Client: The target is a fibronectin type-III domain of human Tie-1: PPVPLAAPRLLTKQSRQLVVSPLVSFSGDGPISTVRLHYRPQDSTMDWSTIVVDPSENVTLMNLRPKTGYSVRVQLSRPGEGGEGAWGPPTLMTTDCPEP

The starting binder is a nanobody, numbered sequentially along its chain: QVQLQESGGGLVQAGGSLRLSCAASGGTSSIGGMGWFRQAPGKEREFVAASFWFGDSTYYADSVRGRFTISRDNAKNTVYLEMNSLKPEDTAVYYCAAQSDNVMAKRSRYAYDFWGQGTQVTVSS

Co-folded model of the target and the binder:
């Protein structure tokens, strides 16, 4: 199963939105059929919010809190049964300050 | 719970036009975008077009760009797909789908939480 070698990349940010590139370099066999993206506020112990996407598609996270750090990580999956890999390293993505 | 109801499918000759409608009901305030996917026999469901409330943006699959137009009526929570210059390869079951307002991932079927039952479009040559 694929093992992510990096955290997902932040492409752009706004006060309540983050645009994230979910596909990362990985070890192990491909191809990658889907990416599961987890995010939550940095200080939260709550369950992760989860989104599943095609690896080639950027994801906009919306309705986020302004001026807030979010921990974001991905899991890569190959097609078929048993194709889900391990979770990769998380990274911090911080939204902009609120509009005046 | 959000429910989606498609209408407007049918049989049409190549070169013809059809207009599909999809009305959303139940919990619609949490919808951030709606779109269309299609599935031909023996093939995987593929993205066709989507309209998102954020930025009032629309997106199309390459195979339909210039021929299909997605539009919406926010007052009715309804999206439309106007299909022109139809080809036999457009024959498929067309499904309406919706995303919540917490995410935008325009082409990924996995990001769409709500689905209609589908409506058949058949294009004869």
């Amino acid at each position: 199963p694929p093992v992510p070698l990096a955290a997902p990349r932040l492409l752009t940010k706004q006060s309540r939105q983050l645009v994230v590139s979910p596909l990362v370099s990985f070890s192990g066999d491909g191809p990658i059929s889907t990416v599961r993206l987890h995010y939550r506020p940095q200080d939260s112990t709550m369950d992760w919010s989860t989104i599943v996407v095609d690896p080639s598609e950027n994801v906009t996270l919306m309705n986020l809190r302004p001026k807030t750090g979010y921990s974001v990580r991905v899991q890569l999956s190959r097609p078929g049964e048993g194709g889900e890999g391990a979770w990769g390293p998380p990274t911090l993505m911080t939204t902009d300050c609120p509009e005046p | 719970q959000v429910q989606l109801q498609e209408s407007g499918g049918g049989l049409v000759q190549a070169g013809g036009s059809l207009r599909l409608s999809c009305a959303a009901s139940g919990g619609t305030s949490s919808i951030g975008g709606m779109g269309w996917f299609r599935q031909a026999p023996g093939k995987e469901r593929e993205f066709v077009a989507a309209s998102f409330w954020f930025g009032d943006s629309t997106y199309y699959a390459d195979s339909v760009r210039g021929r299909f137009t997605i539009s919406r009526d926010n007052a009715k929570n309804t999206v439309y797909l106007e299909m022109n210059s139809l080809k036999p390869e457009d024959t498929a079951v067309y499904y309406c789908a919706a995303q919540s307002d917490n995410v935008m991932a325009k082409r990924s079927r996995y990001a769409y939480d709500f689905w209609g039952q589908g409506t058949q479009v058949t294009v004869s040559s």

Where do they meet?

Consultant: The site spans target strands carrying Thr34, Ile51 to Val53 and Val59 to Leu61, plus loop residues including Gln17, Glu57, Met62 and Asn63. The binder's CDR3 lies along it, largely through backbone hydrogen bonds, and CDR2 contributes Phe54. All structures and binding outcomes here are computed, not measured.

Client: What does F54Y/V103Y do to the binder?

Consultant: Predicted affinity rises, making this the reference, the design that substitutions build on and are compared with. Tyr54 keeps phenylalanine's packing against target Gln17 and Met62 and adds a hydrogen bond to Gln17. In CDR3, Tyr103 rests on target Ile51 as valine did, while Asn102 gains a hydrogen bond to target Asn63. Either substitution could be responsible.

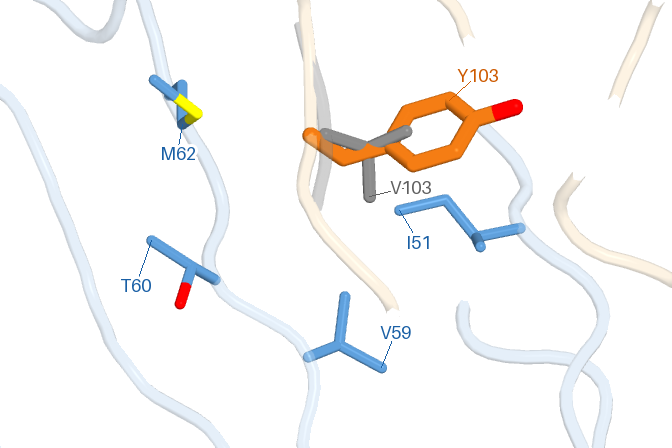
V103Y near target Ile51 and Met62, with the old side chain gray, the new one orange and target residues blue. These views use one predicted model apiece and draw its polar contacts as dashes; the text counts only contacts that most of the models share.

Client: What about Y103E/K106F, both in CDR3?

Consultant: It ranks far worse. Tyr103 covered target Ile51 and the Lys106 backbone bonded to target Glu57, but this design has no reliable placement. A charge beside hydrophobic Ile51 may be costly, though Phe106 could also be to blame.

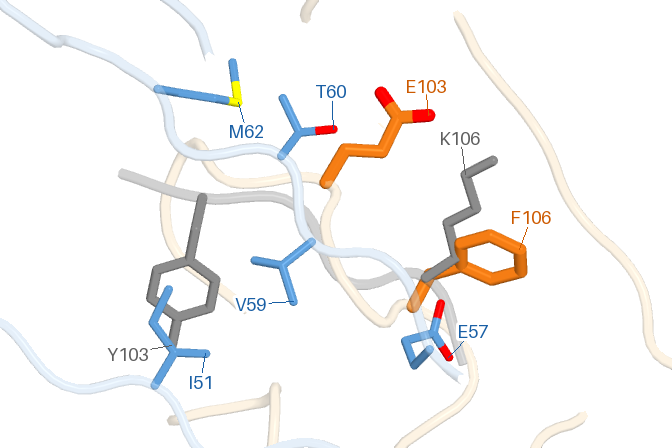
Y103E/K106F with target Ile51, Glu57 and Val59.

Client: And K106L alone?

Consultant: Predicted affinity falls sharply, with no dependable binding mode. Leucine could in principle keep the backbone bond to target Glu57, so that contact does not explain the loss.

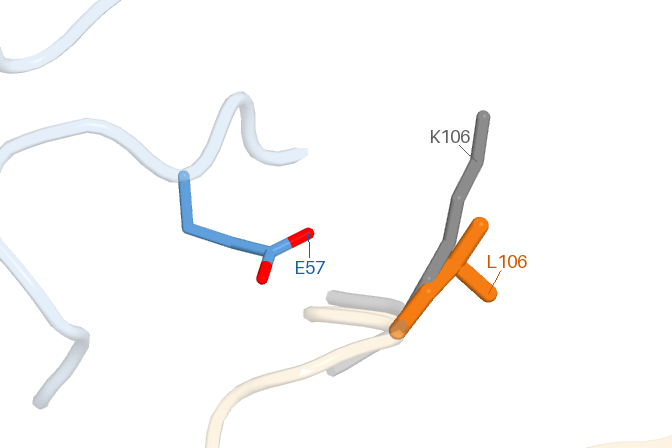
K106L beside target Glu57.

Client: How does Y103K/K106N fare?

Consultant: The predicted effect is strongly negative. The former contacts with target Ile51 and Glu57 give way to an uncertain arrangement. Lysine, like glutamate, may be a poor partner for Ile51, but position 106 again changes too.

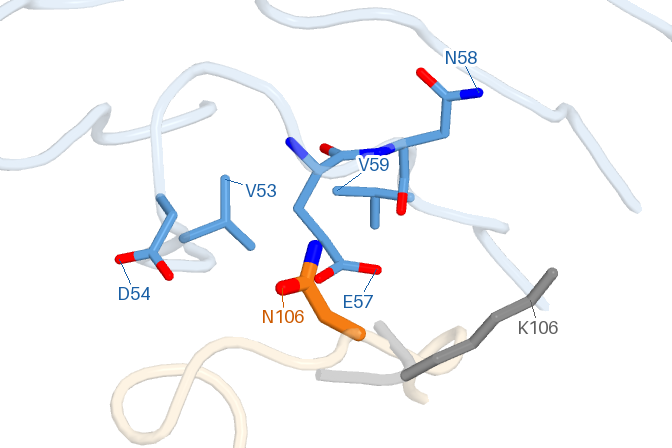
K106N near target Asp54, Glu57 and Asn58.

Client: What happens with M104Y?

Consultant: This design ranks much worse and finds no clear seat on the target. Met104 packed against target Thr60 and paired with its backbone. A rigid ring may fit badly where the main chains come so close.

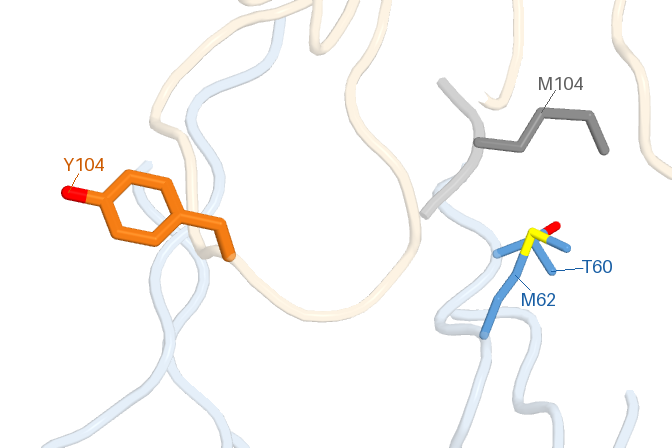
M104Y beside target Thr60 and Met62.

Client: And N102F?

Consultant: It is expected to reduce affinity greatly, and its orientation is unresolved. Asn102 paired with the backbone of target Met62 and hydrogen-bonded to target Asn63. Phenylalanine replaces a small amide with nonpolar bulk, which probably suits this polar spot poorly.

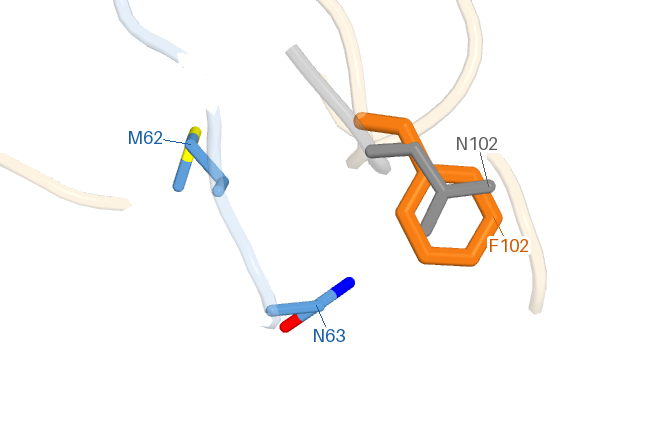
N102F beside target Met62 and Asn63.

Client: What about its neighbor, D101S?

Consultant: The modelled interaction gets stronger, and Ser101 joins the reference. The backbone bond to target Asn63 stays, and binder Ala105 now touches target Glu57. A smaller, uncharged residue may let CDR3 settle more comfortably.

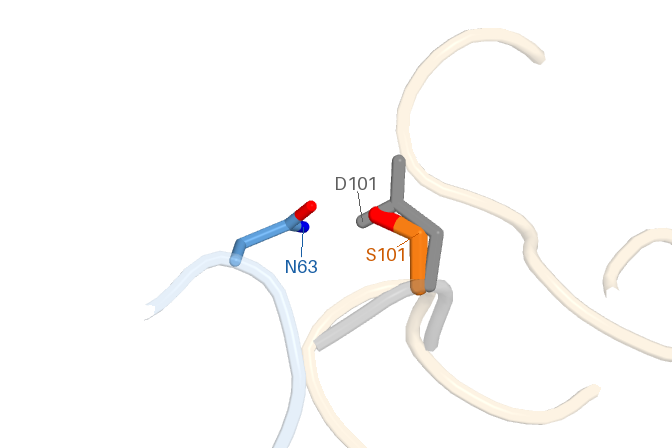
D101S beside target Asn63.

Client: How does Y54F/A105T compare?

Consultant: It ranks worse. Without the hydroxyl, Phe54 keeps its packing but loses the reference's hydrogen bonds to target Gln14 and Gln17. Where Ala105 only touched target Glu57, Thr105 bonds to it and to the target's Asn58 backbone, and lies against Val53 and Val59. Binder Tyr110 loses contact with target Asp54. The gains apparently fail to cover the losses.

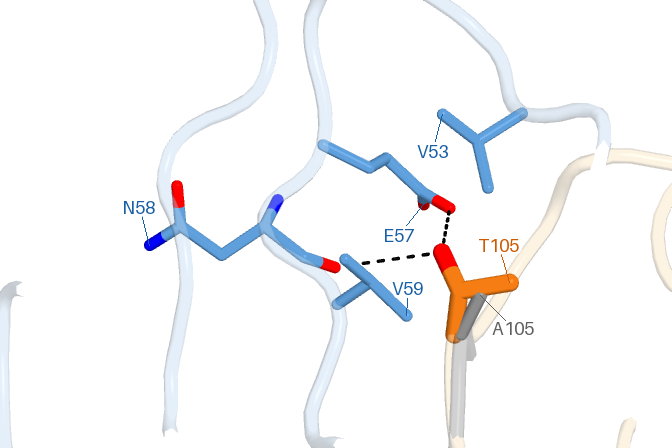
A105T among target Val53, Glu57, Asn58 and Val59.

Client: What does N102W/M104L do?

Consultant: Predicted affinity falls steeply, and no convincing complex emerges. The original residues paired with the target backbone at Met62 and Thr60. Bulky tryptophan or branched leucine might disturb that pairing, and the amide that suited target Asn63 is gone.

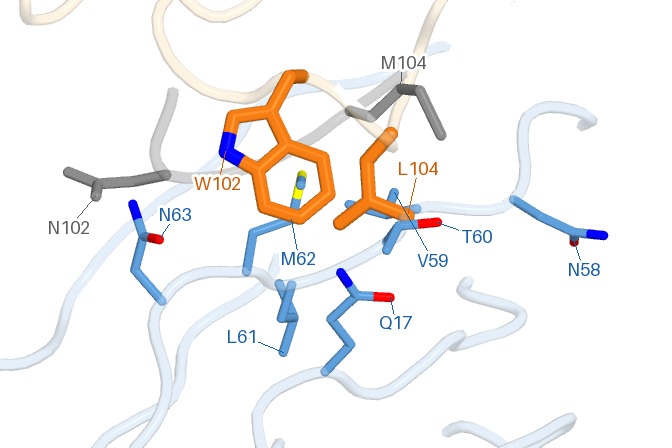
N102W/M104L with target Thr60, Met62 and Asn63.

Client: And S101D/A105G?

Consultant: That ranks far worse, leaving the binder's position uncertain. Ser101 bonded through its backbone to target Asn63, and Ala105 touched target Glu57. Aspartate undoes an earlier gain, while glycine may loosen the loop.

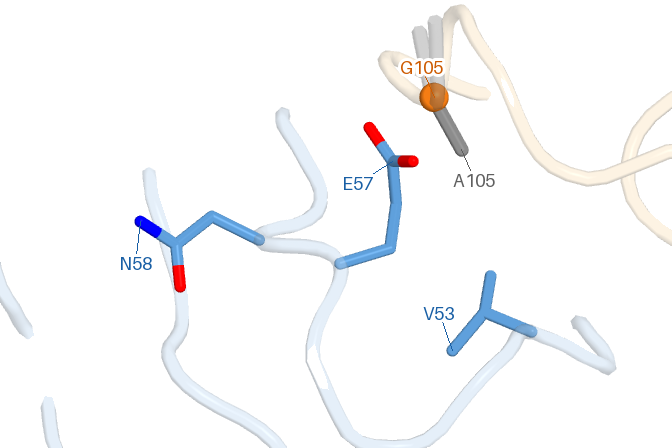
A105G near target Val53, Glu57 and Asn58.

Client: What about Y54F by itself?

Consultant: The predicted effect is large and negative, with no trustworthy geometry. This isolates the hydroxyl, suggesting that its bonds to target Gln14 and Gln17 matter. It also implies that Thr105 cushioned the same loss earlier.

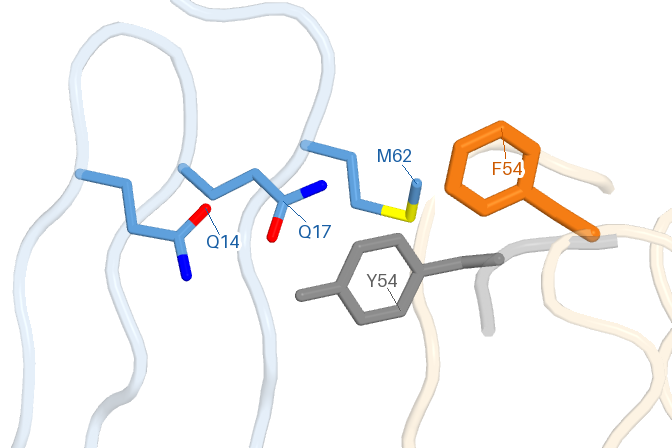
Y54F beside target Gln14, Gln17 and Met62.

Client: And Y54F/S108V?

Consultant: It too ranks far worse and cannot be placed reliably. Ser108, in CDR3, sat against target Val53 and hydrogen-bonded to Asp54 and Glu57. Valine lacks its hydroxyl, but Y54F alone is so damaging that valine's share is unknown.

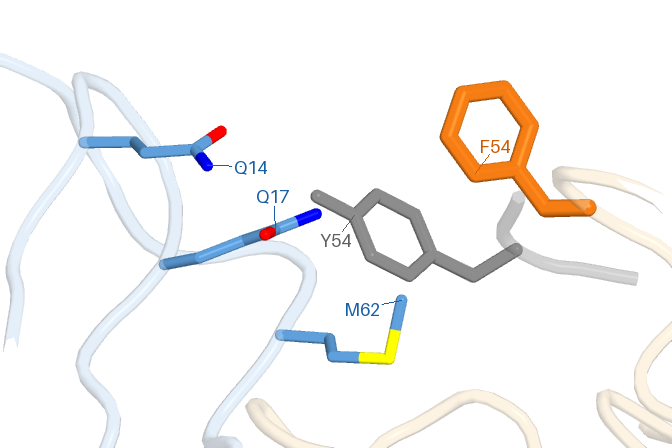
Y54F with target Gln14, Gln17 and Met62.

Client: What does R107Y change?

Consultant: It is expected to enhance affinity and enters the reference. Tyr107 keeps arginine's backbone bond to target Glu57 and also packs against that residue, while binder Ser108 gains a hydrogen bond to it. This seems to outweigh the contacts lost from binder Ala105 to Glu57 and from binder Tyr110 to target Asp54.

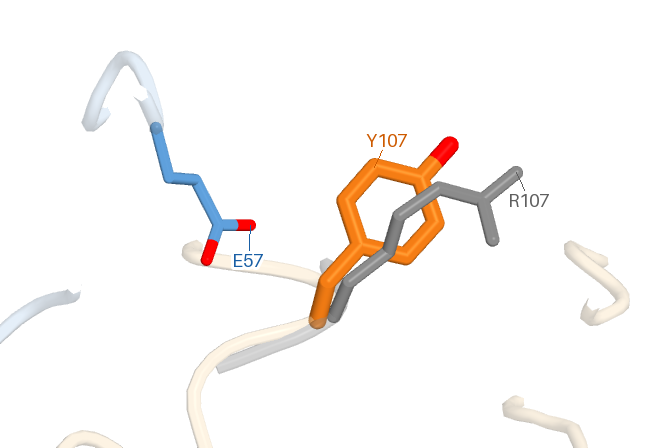
R107Y beside target Glu57.

Client: How about Y107R/Y110F?

Consultant: The modelled interaction gets much weaker. Arg107 keeps only its backbone bond to target Glu57, and binder Ser108 loses its bonds to that residue. Further along CDR3, Phe110 still meets target Val52 but loses tyrosine's contact with Thr34. The missing hydroxyl may matter, although it is not isolated here.

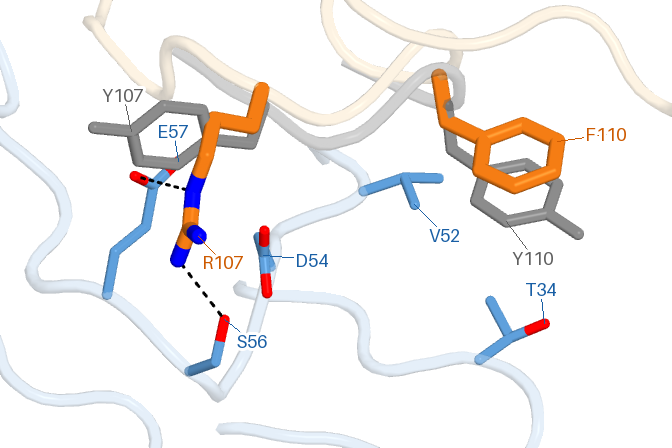
Y107R/Y110F with target Thr34, Val52 and Glu57.

Client: What comes of K106I/D113A?

Consultant: Predicted affinity rises, and the reference takes both substitutions. Ile106 keeps lysine's backbone bond to target Glu57, while CDR3 position 113 has no lasting target contact before or after. The contacts explain neither the gain nor the contrast with K106L. Removing opposite charges together might help the loop, but neither substitution can be credited alone.

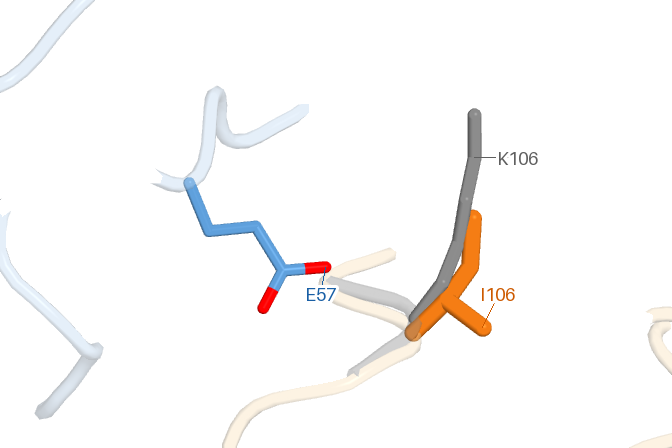
K106I beside target Glu57.

Client: And Y107R on this reference?

Consultant: It ranks about the same, so Tyr107 stays. Arginine keeps the backbone bond to target Glu57 without the packing, while binder Met104 regains packing against target Thr60. Tyrosine's advantage appears to depend on the surrounding sequence.

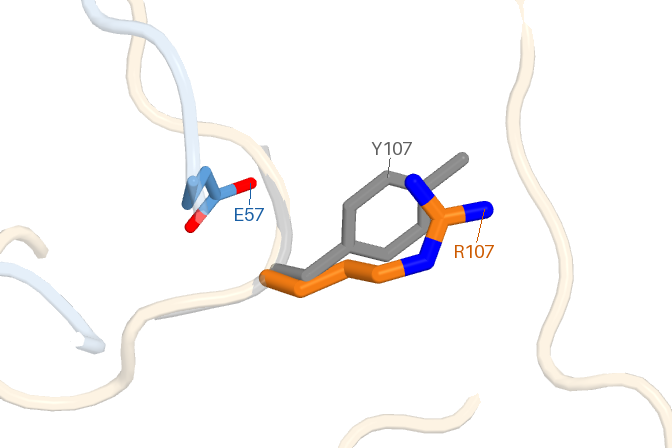
Y107R beside target Glu57.

Client: What does Y110R do?

Consultant: Predicted affinity is essentially unchanged, and the reference keeps Tyr110. Arginine lies against target Thr34 and Val52 just as tyrosine does, so a long side chain with a polar tip may suffice.

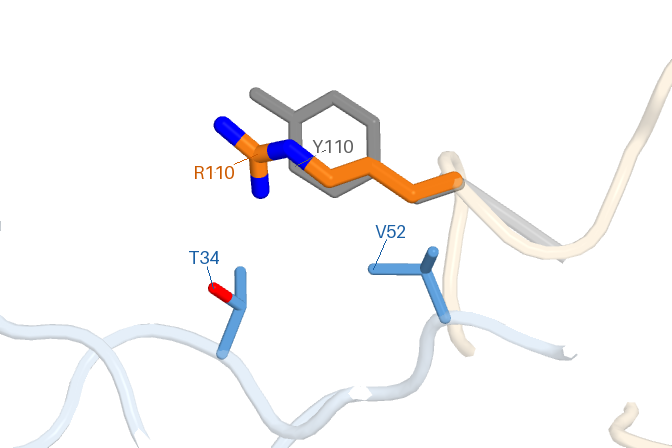
Y110R beside target Thr34 and Val52.

Client: Which design is best overall?

Consultant: The one carrying F54Y/D101S/V103Y/K106I/R107Y/D113A, which ranks far better than the start and has a confidently predicted interface: QVQLQESGGGLVQAGGSLRLSCAASGGTSSIGGMGWFRQAPGKEREFVAASFWYGDSTYYADSVRGRFTISRDNAKNTVYLEMNSLKPEDTAVYYCAAQSSNYMAIYSRYAYAFWGQGTQVTVSS

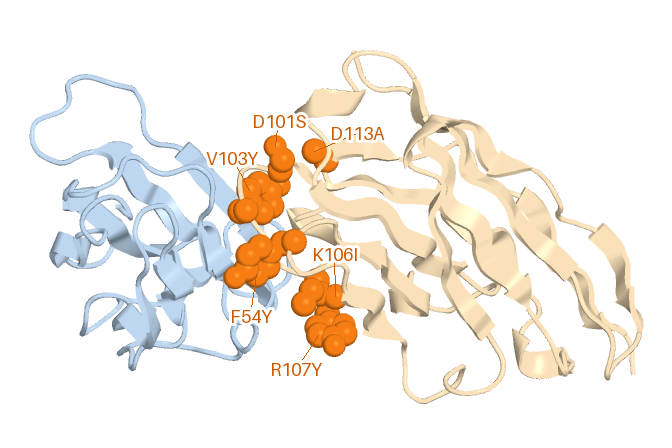
The final complex, with the target pale blue, the binder pale orange and side chains that differ from the start as orange spheres.

Client: So what does this target want from a binder?

Consultant: The predictions favor a CDR3 whose backbone hydrogen-bonds to target Val52, Glu57, Thr60, Met62 and Asn63, supported by Tyr54 in CDR2 offering a ring to Met62 and a hydroxyl to Gln17.

Within CDR3, they favor small, neutral Ser101, the Asn102 amide beside target Asn63, Tyr103 over target Ile51, flexible Met104, and Ser108 bonding to target Asp54 and Glu57. Tyrosine or arginine serves at 107 or 110 in the final sequence, and Ile106 and Ala113 are supported only as a pair.

They disfavor removing the hydroxyl at 54, aromatic bulk at 102 or 104, and K106L alone. Charge at 103, glycine at 105, valine at 108 and phenylalanine at 110 also look risky, though each appears only alongside another substitution.